The target is an acyl-CoA thioesterase from an unclassified Mesonia.

Target sequence: MRRSKHVALTPLQSECKIRVRFKDCDPLQIVWHGNYLVYFEDGREAFNKKYGLDYSAIYEQEGFSLPIVQSFCEHQYSLKYGDTATVKVFLCENQAAKIHFKYEIYNQHEQLCCVGETIQVFVYKRNVDKQNELSLVIPEFYRSWQKKYQLC

Starting minibinder sequence: QSYYDRDESMYKILKELLNEESIDELQKAYFRGDKEEYDIMIDNLLLSLRLFGIKVESEDELREPVKEFVERLDKEYEEKKKANQ

In silico complex, binder last:
Amino acid sequence: MRRSKHVALTPLQSECKIRVRFKDCDPLQIVWHGNYLVYFEDGREAFNKKYGLDYSAIYEQEGFSLPIVQSFCEHQYSLKYGDTATVKVFLCENQAAKIHFKYEIYNQHEQLCCVGETIQVFVYKRNVDKQNELSLVIPEFYRSWQKKYQLC
Amino acid sequence: QSYYDRDESMYKILKELLNEESIDELQKAYFRGDKEEYDIMIDNLLLSLRLFGIKVESEDELREPVKEFVERLDKEYEEKKKANQ
């Protein structure tokens, strides 16, 4: 896996709590590794709600989707059925037309269970009949959002 | 894979993939010699091409095709401008 360049964090962060369900686990009642990416998504949704970065509204109003192009996940301690996990999400600083998140997942005993990262890019679709277009420039809606939170 | 298919395929891919604003800013960064901005755009392009099933192993593999892309578009623009005078 390609290691990301060391990047500073912005002040923007969020957390949410999730309960590990039986369906999340393998027969040993340990969370199946793929579900950590789902937990990242839950945390990212909480972040986006907190700071007003609703992907459905962005697509409907601005025509942009924000696909993930890279994910990283490192497992450090198992989550088990019945655990309450805290998913922390941190927005990283960057100057490029991408969104870089870091993640930390803790169990109810504050043990670090997982760390991760995702990178999203901006893809524009003016209407359903046109090919998706990549933006290498920060879109104006996102630049405005950055200014609102004093990130540029 | 044939030599000419590779070059023409990347030109077509970039022309269809990038929006006009991105093409404009990429050309500006290239022709002004703004290495920092240009490198940021190349890195972003590398990451994104995989979404579209395009295998490029490194930024270095992208630099020549992108250079040819921006120079070709510039040449085509200048030819159209002369034809309209």
């Amino acid at each position: 896996m390609r290691r990301s360049k060391h990047v500073a964090l912005t002040p923007l962060q969020s957390e949410c709590k999730i309960r590990v369900r039986f369906k999340d686990c393998d027969p040993l009642q340990i969370v199946w590794h793929g579900n950590y990416l789902v937990y990242f998504e839950d945390g990212r949704e909480a972040f986006n709600k907190k700071y007003g970065l609703d992907y459905s509204a962005i697509y409907e109003q601005e025509g942009f989707s924000l696909p993930i192009v890279q994910s990283f996940c490192e497992h450090q301690y198992s989550l088990k059925y019945g655990d309450t996990a805290t998913v922390k999400v941190f927005l990283c600083e960057n100057q490029a037309a991408k969104i870089h998140f870091k993640y930390e997942i803790y169990n109810q005993h504050e043990q670090l269970c997982c760390v991760g990262e995702t990178i999203q890019v901006f893809v524009y679709k003016r209407n359903v009949d046109k090919q998706n277009e990549l933006s290498l420039v920060i879109p104006e809606f996102y630049r405005s959002w950055q200014k609102k939170y004093q990130l540029c | 894979q044939s030599y000419y298919d590779r070059d023409e395929s990347m030109y077509k891919i970039l022309k269809e993939l990038l929006n006009e604003e991105s093409i404009d800013e990429l050309q500006k960064a290239y022709f002004r010699g703004d290495k920092e901005e240009y490198d940021i755009m190349i890195d972003n392009l590398l990451l994104s091409l995989r979404l579209f099933g395009i295998k490029v192993e490194s930024e270095d593999e992208l630099r020549e095709p992108v250079k040819e892309f921006v120079e070709r578009l510039d040449k085509e623009y200048e030819e159209k401008k002369k034809a309209n005078q």

Every structure and every shift in binding described here is computed from a model of the interface, not measured.

## Variant 1: N44V

N44, in the binder's third helix, hydrogen-bonds to the backbone of target A97 and rests against target L136. How does N44V affect the thermodynamic favourability of binding?

Result: Predicted favourability rises sharply, and this variant becomes the running best. V44 gives up the hydrogen bond and nestles against target A96, A97 and L136, while binder I40 reaches target Q95. This nonpolar patch probably suits valine better than a polar amide, which is costly to remove from water.

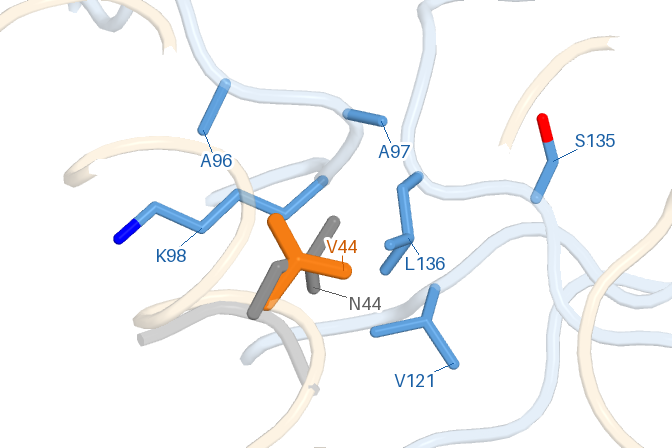
N44V beside target A96, A97 and L136, with the old side chain gray, the new one orange and target residues blue. Throughout, dashed lines are the polar contacts of just the one model drawn; the description keeps to bonds found in a majority of the models.

## Variant 2: M41Q

One helical turn away, binder M41 also lies against target L136. What does M41Q do to complex formation?

Result: Complex formation is predicted to be strongly disfavoured, so M41 stays. Glutamine still reaches target L136, but its amide is presumably a poorer partner for leucine than the greasy side chain of methionine.

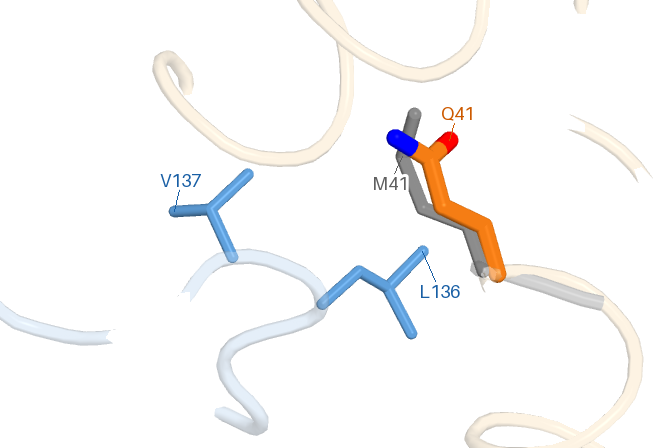
M41Q with target L136 and V137.

## Variant 3: N19T

Binder loop residue N19 touches target E133, and its backbone hydrogen-bonds to that of target L134. How does N19T alter recognition of the target?

Result: Predicted recognition improves, and N19T joins the running best. T19 keeps those interactions and adds contact with target S135, although binder L47 loses target I119. Threonine's branched side chain may help steady the paired backbones.

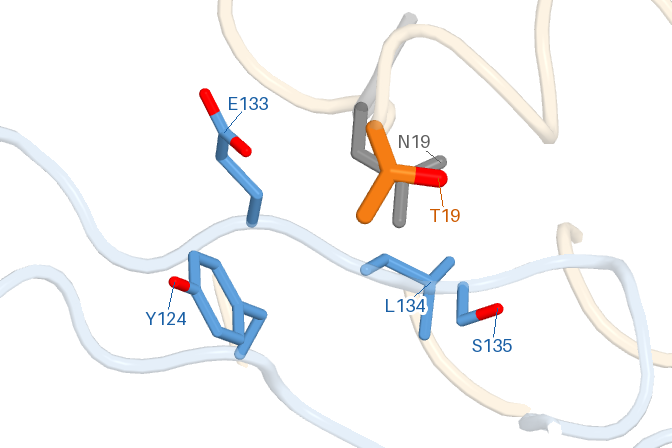
N19T alongside target E133, L134 and S135.

## Variant 4: E16M

E16, in the binder's first helix, only grazes target Q131 and E133. What does E16M do to affinity?

Result: Predicted affinity is about the same, and the running best stands. Methionine makes equally faint contact, suggesting that the position is too peripheral to reward a hydrophobic group. The salt bridge from binder D43 to target K98 also disappears, with no evident net cost.

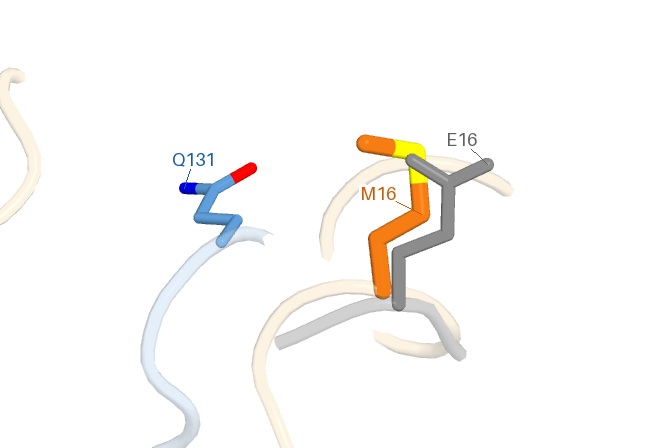
E16M near target Q131.

## Variant 5: V44A

In the running best, binder V44 sits against target A97 and L136. How does the favourability of binding respond to V44A?

Result: It falls steeply in the model, so valine is kept. A44 touches target L136 but no longer A97. Binder L47 trades target Q70 for I119, binder S48 gains target V121, and binder F52 loses target V123 and L134. Alanine is probably too small to fill the site, letting the helix settle differently.

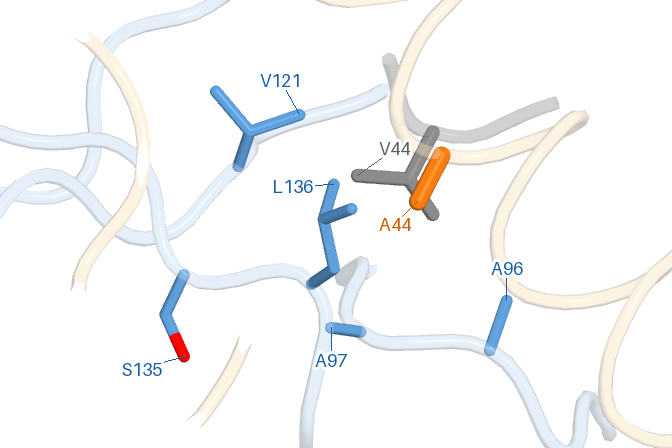
V44A among target A96, A97, V121 and L136.

## Variant 6: E36Q

E36, in the binder's third helix, makes glancing contact with target Q95. What would you predict for complex formation with E36Q?

Result: Complex formation is predicted to be essentially unaffected, and the change is set aside. Q36 skims target Q95 just as lightly, and binder L47 regains target I119. The charge at this edge seems to matter little.

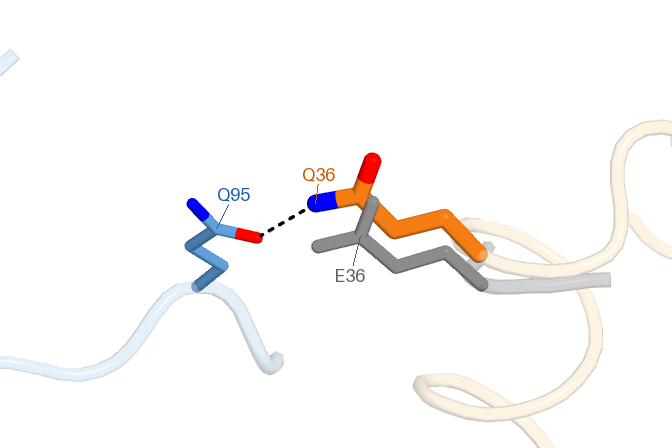
E36Q near target Q95.

## Variant 7: M41Q with T19

Binder M41 still leans on target L136 now that the running best carries T19. How does M41Q alter recognition in this setting?

Result: Predicted recognition worsens, and methionine stays again. Q41 remains against target L136, which binder L26 now touches too. The contacts alone do not explain the loss; placing a polar amide against leucine is again a plausible cause.

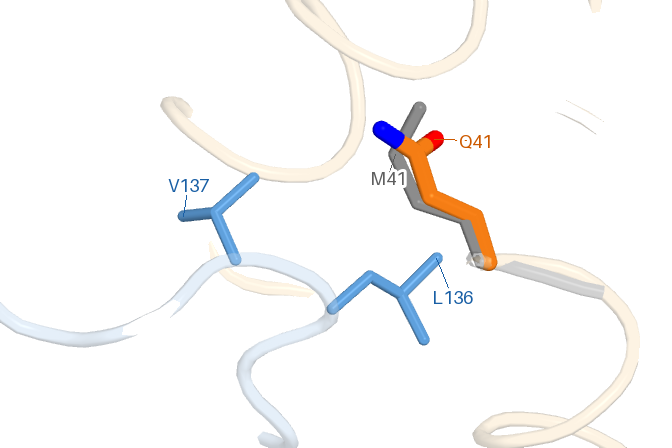
M41Q next to target L136 and V137.

## Variant 8: S22W

S22, in the binder's second helix, fits against target L136 and hydrogen-bonds to its backbone. What happens to affinity with S22W?

Result: Predicted affinity drops greatly, and S22 is retained. The model finds no reliable placement for this binder, so new contacts cannot be read. Tryptophan is probably too bulky for a position so near the target's backbone.

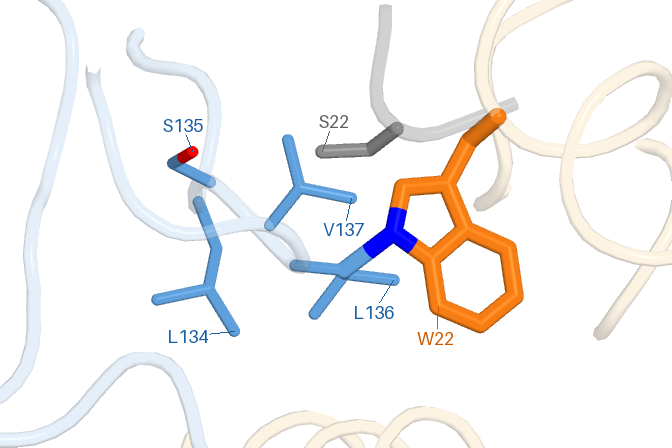
S22W with target L134, S135, L136 and V137.

## Variant 9: T19S, S22P, S48A, F52L

Binder T19 contacts target E133, L134 and S135, and binder S22 hydrogen-bonds to target L136. Binder S48 touches target L134, while binder F52 meets target V123, N132 and L134. How do T19S, S22P, S48A and F52L together affect the favourability of binding?

Result: Computed favourability goes far down, and none is kept. No dependable arrangement of the complex emerges. Proline removes serine's hydroxyl and constrains the backbone, which could contribute, but no single change can be blamed.

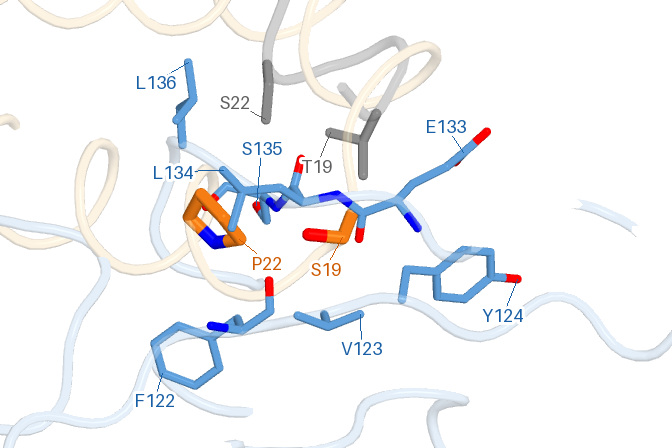
T19S and S22P, with the variant overlaid on the earlier design's pose, near target E133 through L136.

## Variant 10: L26V

L26, in the binder's second helix, just brushes target L136. How does complex formation fare with L26V?

Result: It is predicted to be about as favourable as before, so the running best keeps L26. The shorter valine has no lasting target contact, and binder L47 picks up target I119. The original light touch probably contributes little.

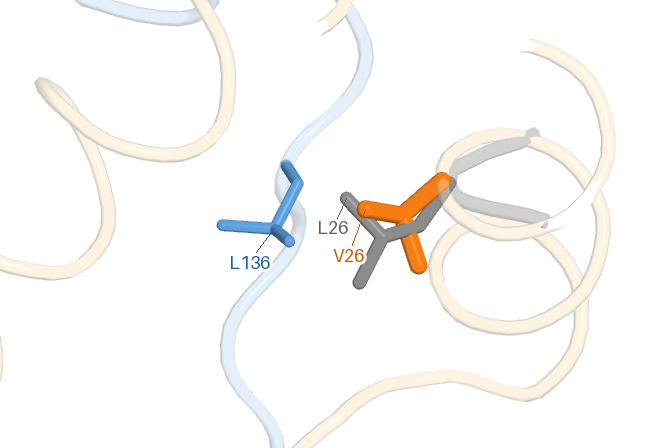
L26V near target L136.

## Variant 11: E16A, L18Y, L47I, F52Y

Binder E16 grazes target Q131 and E133, and binder loop residue L18 lies against target L134 and L136. Binder L47 touches target Q70, and binder F52 meets target V123, N132 and L134. How do E16A, L18Y, L47I and F52Y alter recognition?

Result: Predicted recognition becomes much worse, and the set is dropped. A16 loses touch with the target, Y18 keeps its partners, I47 shifts to target V69, K98 and V121, and Y52 retains only target L134. Binder L17 and T19 also lose their packing against target L134 and S135, respectively. Tyrosine hydroxyls may sit poorly beside the target's leucines, but the changes are not tested separately.

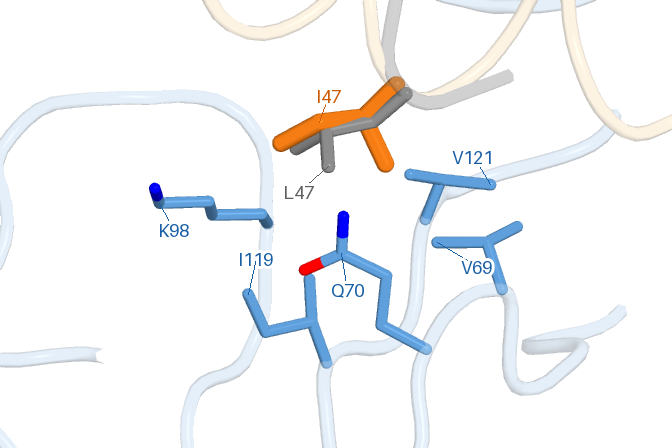
L47I among target V69, Q70, K98 and V121.

## Variant 12: E25A, I42V, D43E, S48G

Binder E25 rests on target V137, while binder I42 has no regular target partner. Binder D43 forms a salt bridge with target K98, and binder S48 touches target L134. What do E25A, I42V, D43E and S48G do to affinity?

Result: They raise predicted affinity, and all four enter the running best. E43 keeps the salt bridge, V42 stays out of contact, and A25 and G48 only skim their old partners. Binder V44 gains target A96 and binder L47 gains target V69, while binder E21 loses target V137 and binder F52 loses target L134. Smaller side chains may let the third helix seat more snugly, though the credit belongs to the whole set.

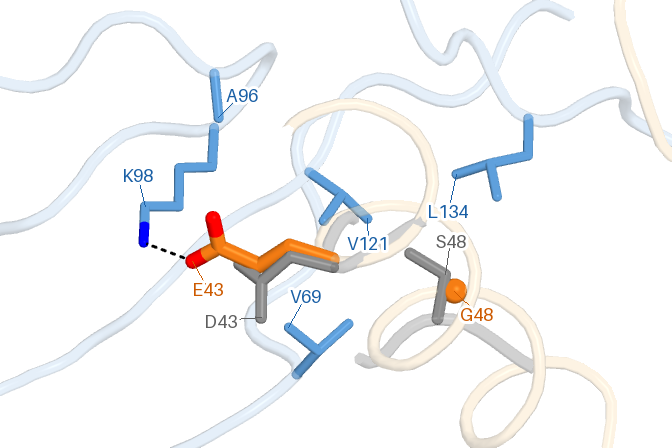
D43E and S48G with target V69, A96, K98 and L134.

## Variant 13: L17I, L18I, T19V, G48L

Binder L17 and T19 form backbone hydrogen bonds with target L134, which binder L17 and L18 press against and G48 grazes. L18 also meets target L136, and T19 target E133 and S135. How is the favourability of binding affected by L17I, L18I, T19V and G48L?

Result: It is predicted to fall a long way, leaving the running best in place. The binder cannot be positioned with confidence. Leucine at 48 may crowd the target, or the isoleucines may distort the paired backbones, but neither idea can be checked against contacts.

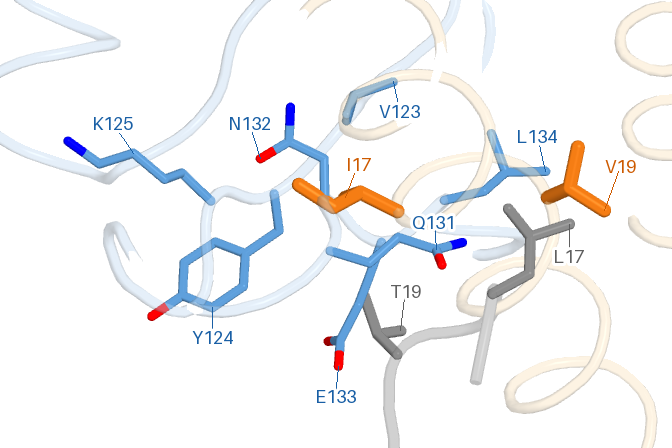
L17I and T19V, with the variant superimposed on the earlier design's pose, near target N132, E133 and L134.

## Variant 14: Q27V

Q27, in the binder's second helix, has no persistent contact with the target. What do you expect Q27V to do to complex formation?

Result: Complex formation is predicted to be largely unaffected, and Q27 stays. Valine does not engage the target either, so its hydrophobic surface presumably has nothing there to cover.

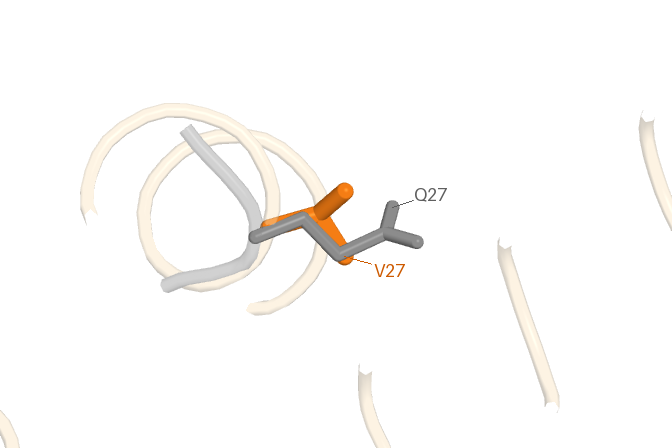
Q27V, with no target residue near enough to be drawn.

## Variant 15: V44N

Binder V44 now contacts target A96, A97 and L136. How does V44N, a return to the starting residue, alter recognition?

Result: Recognition worsens in the model, so V44 remains. Asparagine recovers the hydrogen bond to the backbone of target A97 but loses valine's packing. Binder I40 also parts from target Q95, and binder L45 from target L136. As in the first variant, nonpolar fit appears to be worth more here than the hydrogen bond.

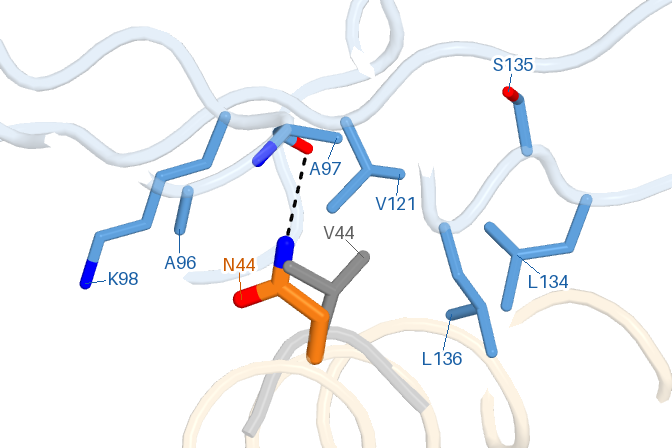
V44N beside target A96, A97 and L136.

## Variant 16: L17I, S22A, M41Q, P65L

Binder L17 lies against target L134 and pairs with its backbone. Binder S22 and M41 touch target L136, S22 with a hydrogen bond, while P65 in the binder's fourth helix has no steady target partner. What do L17I, S22A, M41Q and P65L do to affinity?

Result: Predicted affinity is roughly unchanged, and the set is not adopted. I17 keeps only the backbone bond, A22 loses its hydrogen bond but touches target S135 and L136, Q41 stays on target L136, and L65 remains out of contact. Binder L26 gains target L136, and binder F52 gains target E133 and L134. Since M41Q alone is unfavourable in earlier designs, the accompanying changes or the newer background may offset its cost.

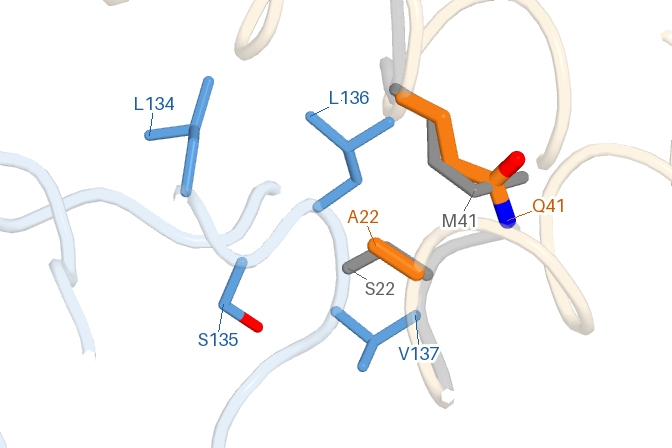
S22A and M41Q around target S135, L136 and V137.

## Variant 17: E16H

Binder E16 remains at the fringe of target Q131 and E133. How does E16H affect the favourability of binding?

Result: Computed favourability hardly moves, and E16 stays. Histidine touches the same residues just as lightly, and binder L17 loses its packing against target L134. As with methionine, the side chain seems too marginal to matter.

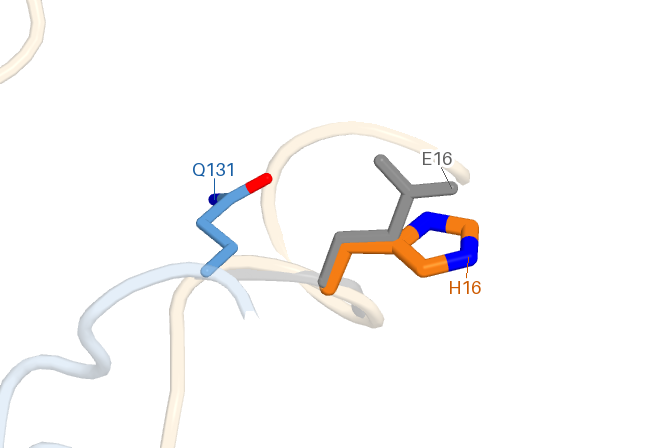
E16H near target Q131.

## Variant 18: E43D

Binder E43 forms a salt bridge with target K98. What does E43D, which shortens the side chain but keeps its charge, mean for complex formation?

Result: Complex formation is predicted to be about equally favoured, so E43 is retained. D43 makes no steady target contact here, while binder F52 regains target L134. The salt bridge may be worth little, or the regained contact may compensate. Either way, D43E alone is unlikely to explain the gain in variant 12.

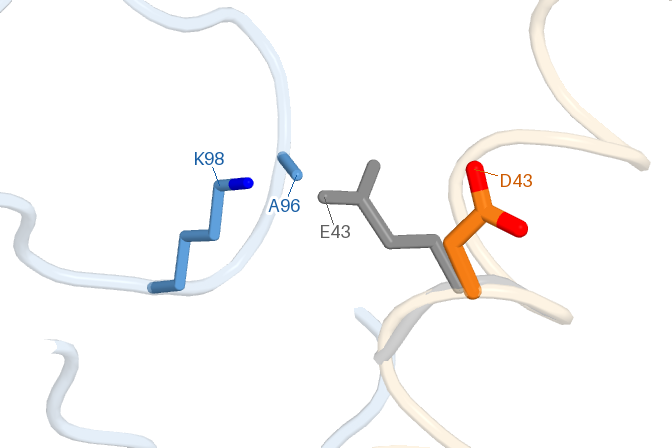
E43D with target A96 and K98.

## Variant 19: L47N

Binder L47 lies across V69 and Q70 on a strand of the target. How does L47N alter recognition?

Result: Predicted recognition worsens, and leucine is kept. N47 still touches target V69 and forms a hydrogen bond with target Q70. That bond probably fails to repay the loss of hydrophobic surface and the cost of stripping water from the amide.

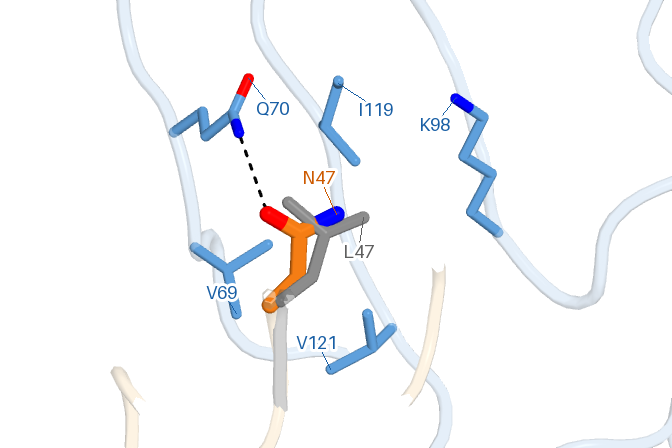
L47N facing target V69, Q70 and I119.

## What this target wants

The best design overall is variant 12, predicted to bind far better than the start. It carries N19T, E25A, I42V, D43E, N44V and S48G.

Final sequence: QSYYDRDESMYKILKELLTEESIDALQKAYFRGDKEEYDIMVEVLLLGLRLFGIKVESEDELREPVKEFVERLDKEYEEKKKANQ

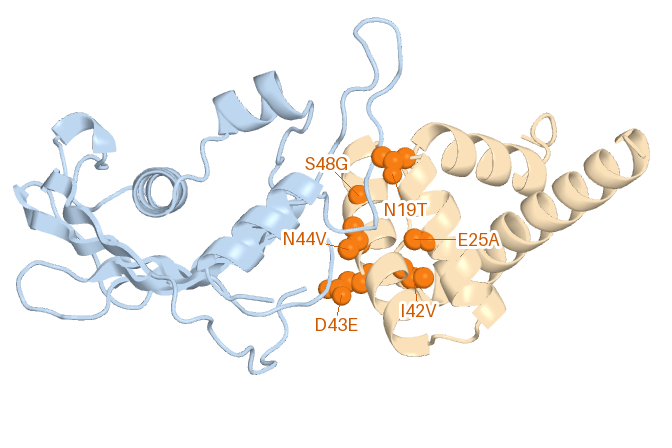
The whole final complex, with the target pale blue, the binder pale orange and side chains that differ from the start as orange spheres.

The predictions favour a nonpolar face on the binder's third helix. The clearest case is position 44, where valine against target A96, A97 and L136 does better than either smaller alanine or polar asparagine. Methionine is preferred to glutamine at binder 41, beside target L136, when changed alone, and leucine to asparagine at binder 47, over target V69 and Q70. Binder I40, L45, L51 and F52 complete this face, though none is tested on its own.

The modelled interface also relies on binder residues 17 to 22 following the target loop from E133 to L136. Binder L17 and T19 pair with its backbone, and binder L18 covers its leucines. Threonine is favoured over asparagine at 19, and position 22 appears to need a small residue: serine, or alanine in the one combination tried.

The predictions argue against bulk at binder 22, against shrinking V44, and against trading hydrophobic packing for an amide, even one that gains a hydrogen bond. Glycine at binder 48 is supported only as part of a set. The single changes tried at binder 16, 26, 27, 36 and 43 make little predicted difference, so the priority is a close, mostly nonpolar fit around target V69, A96, A97, L134 and L136.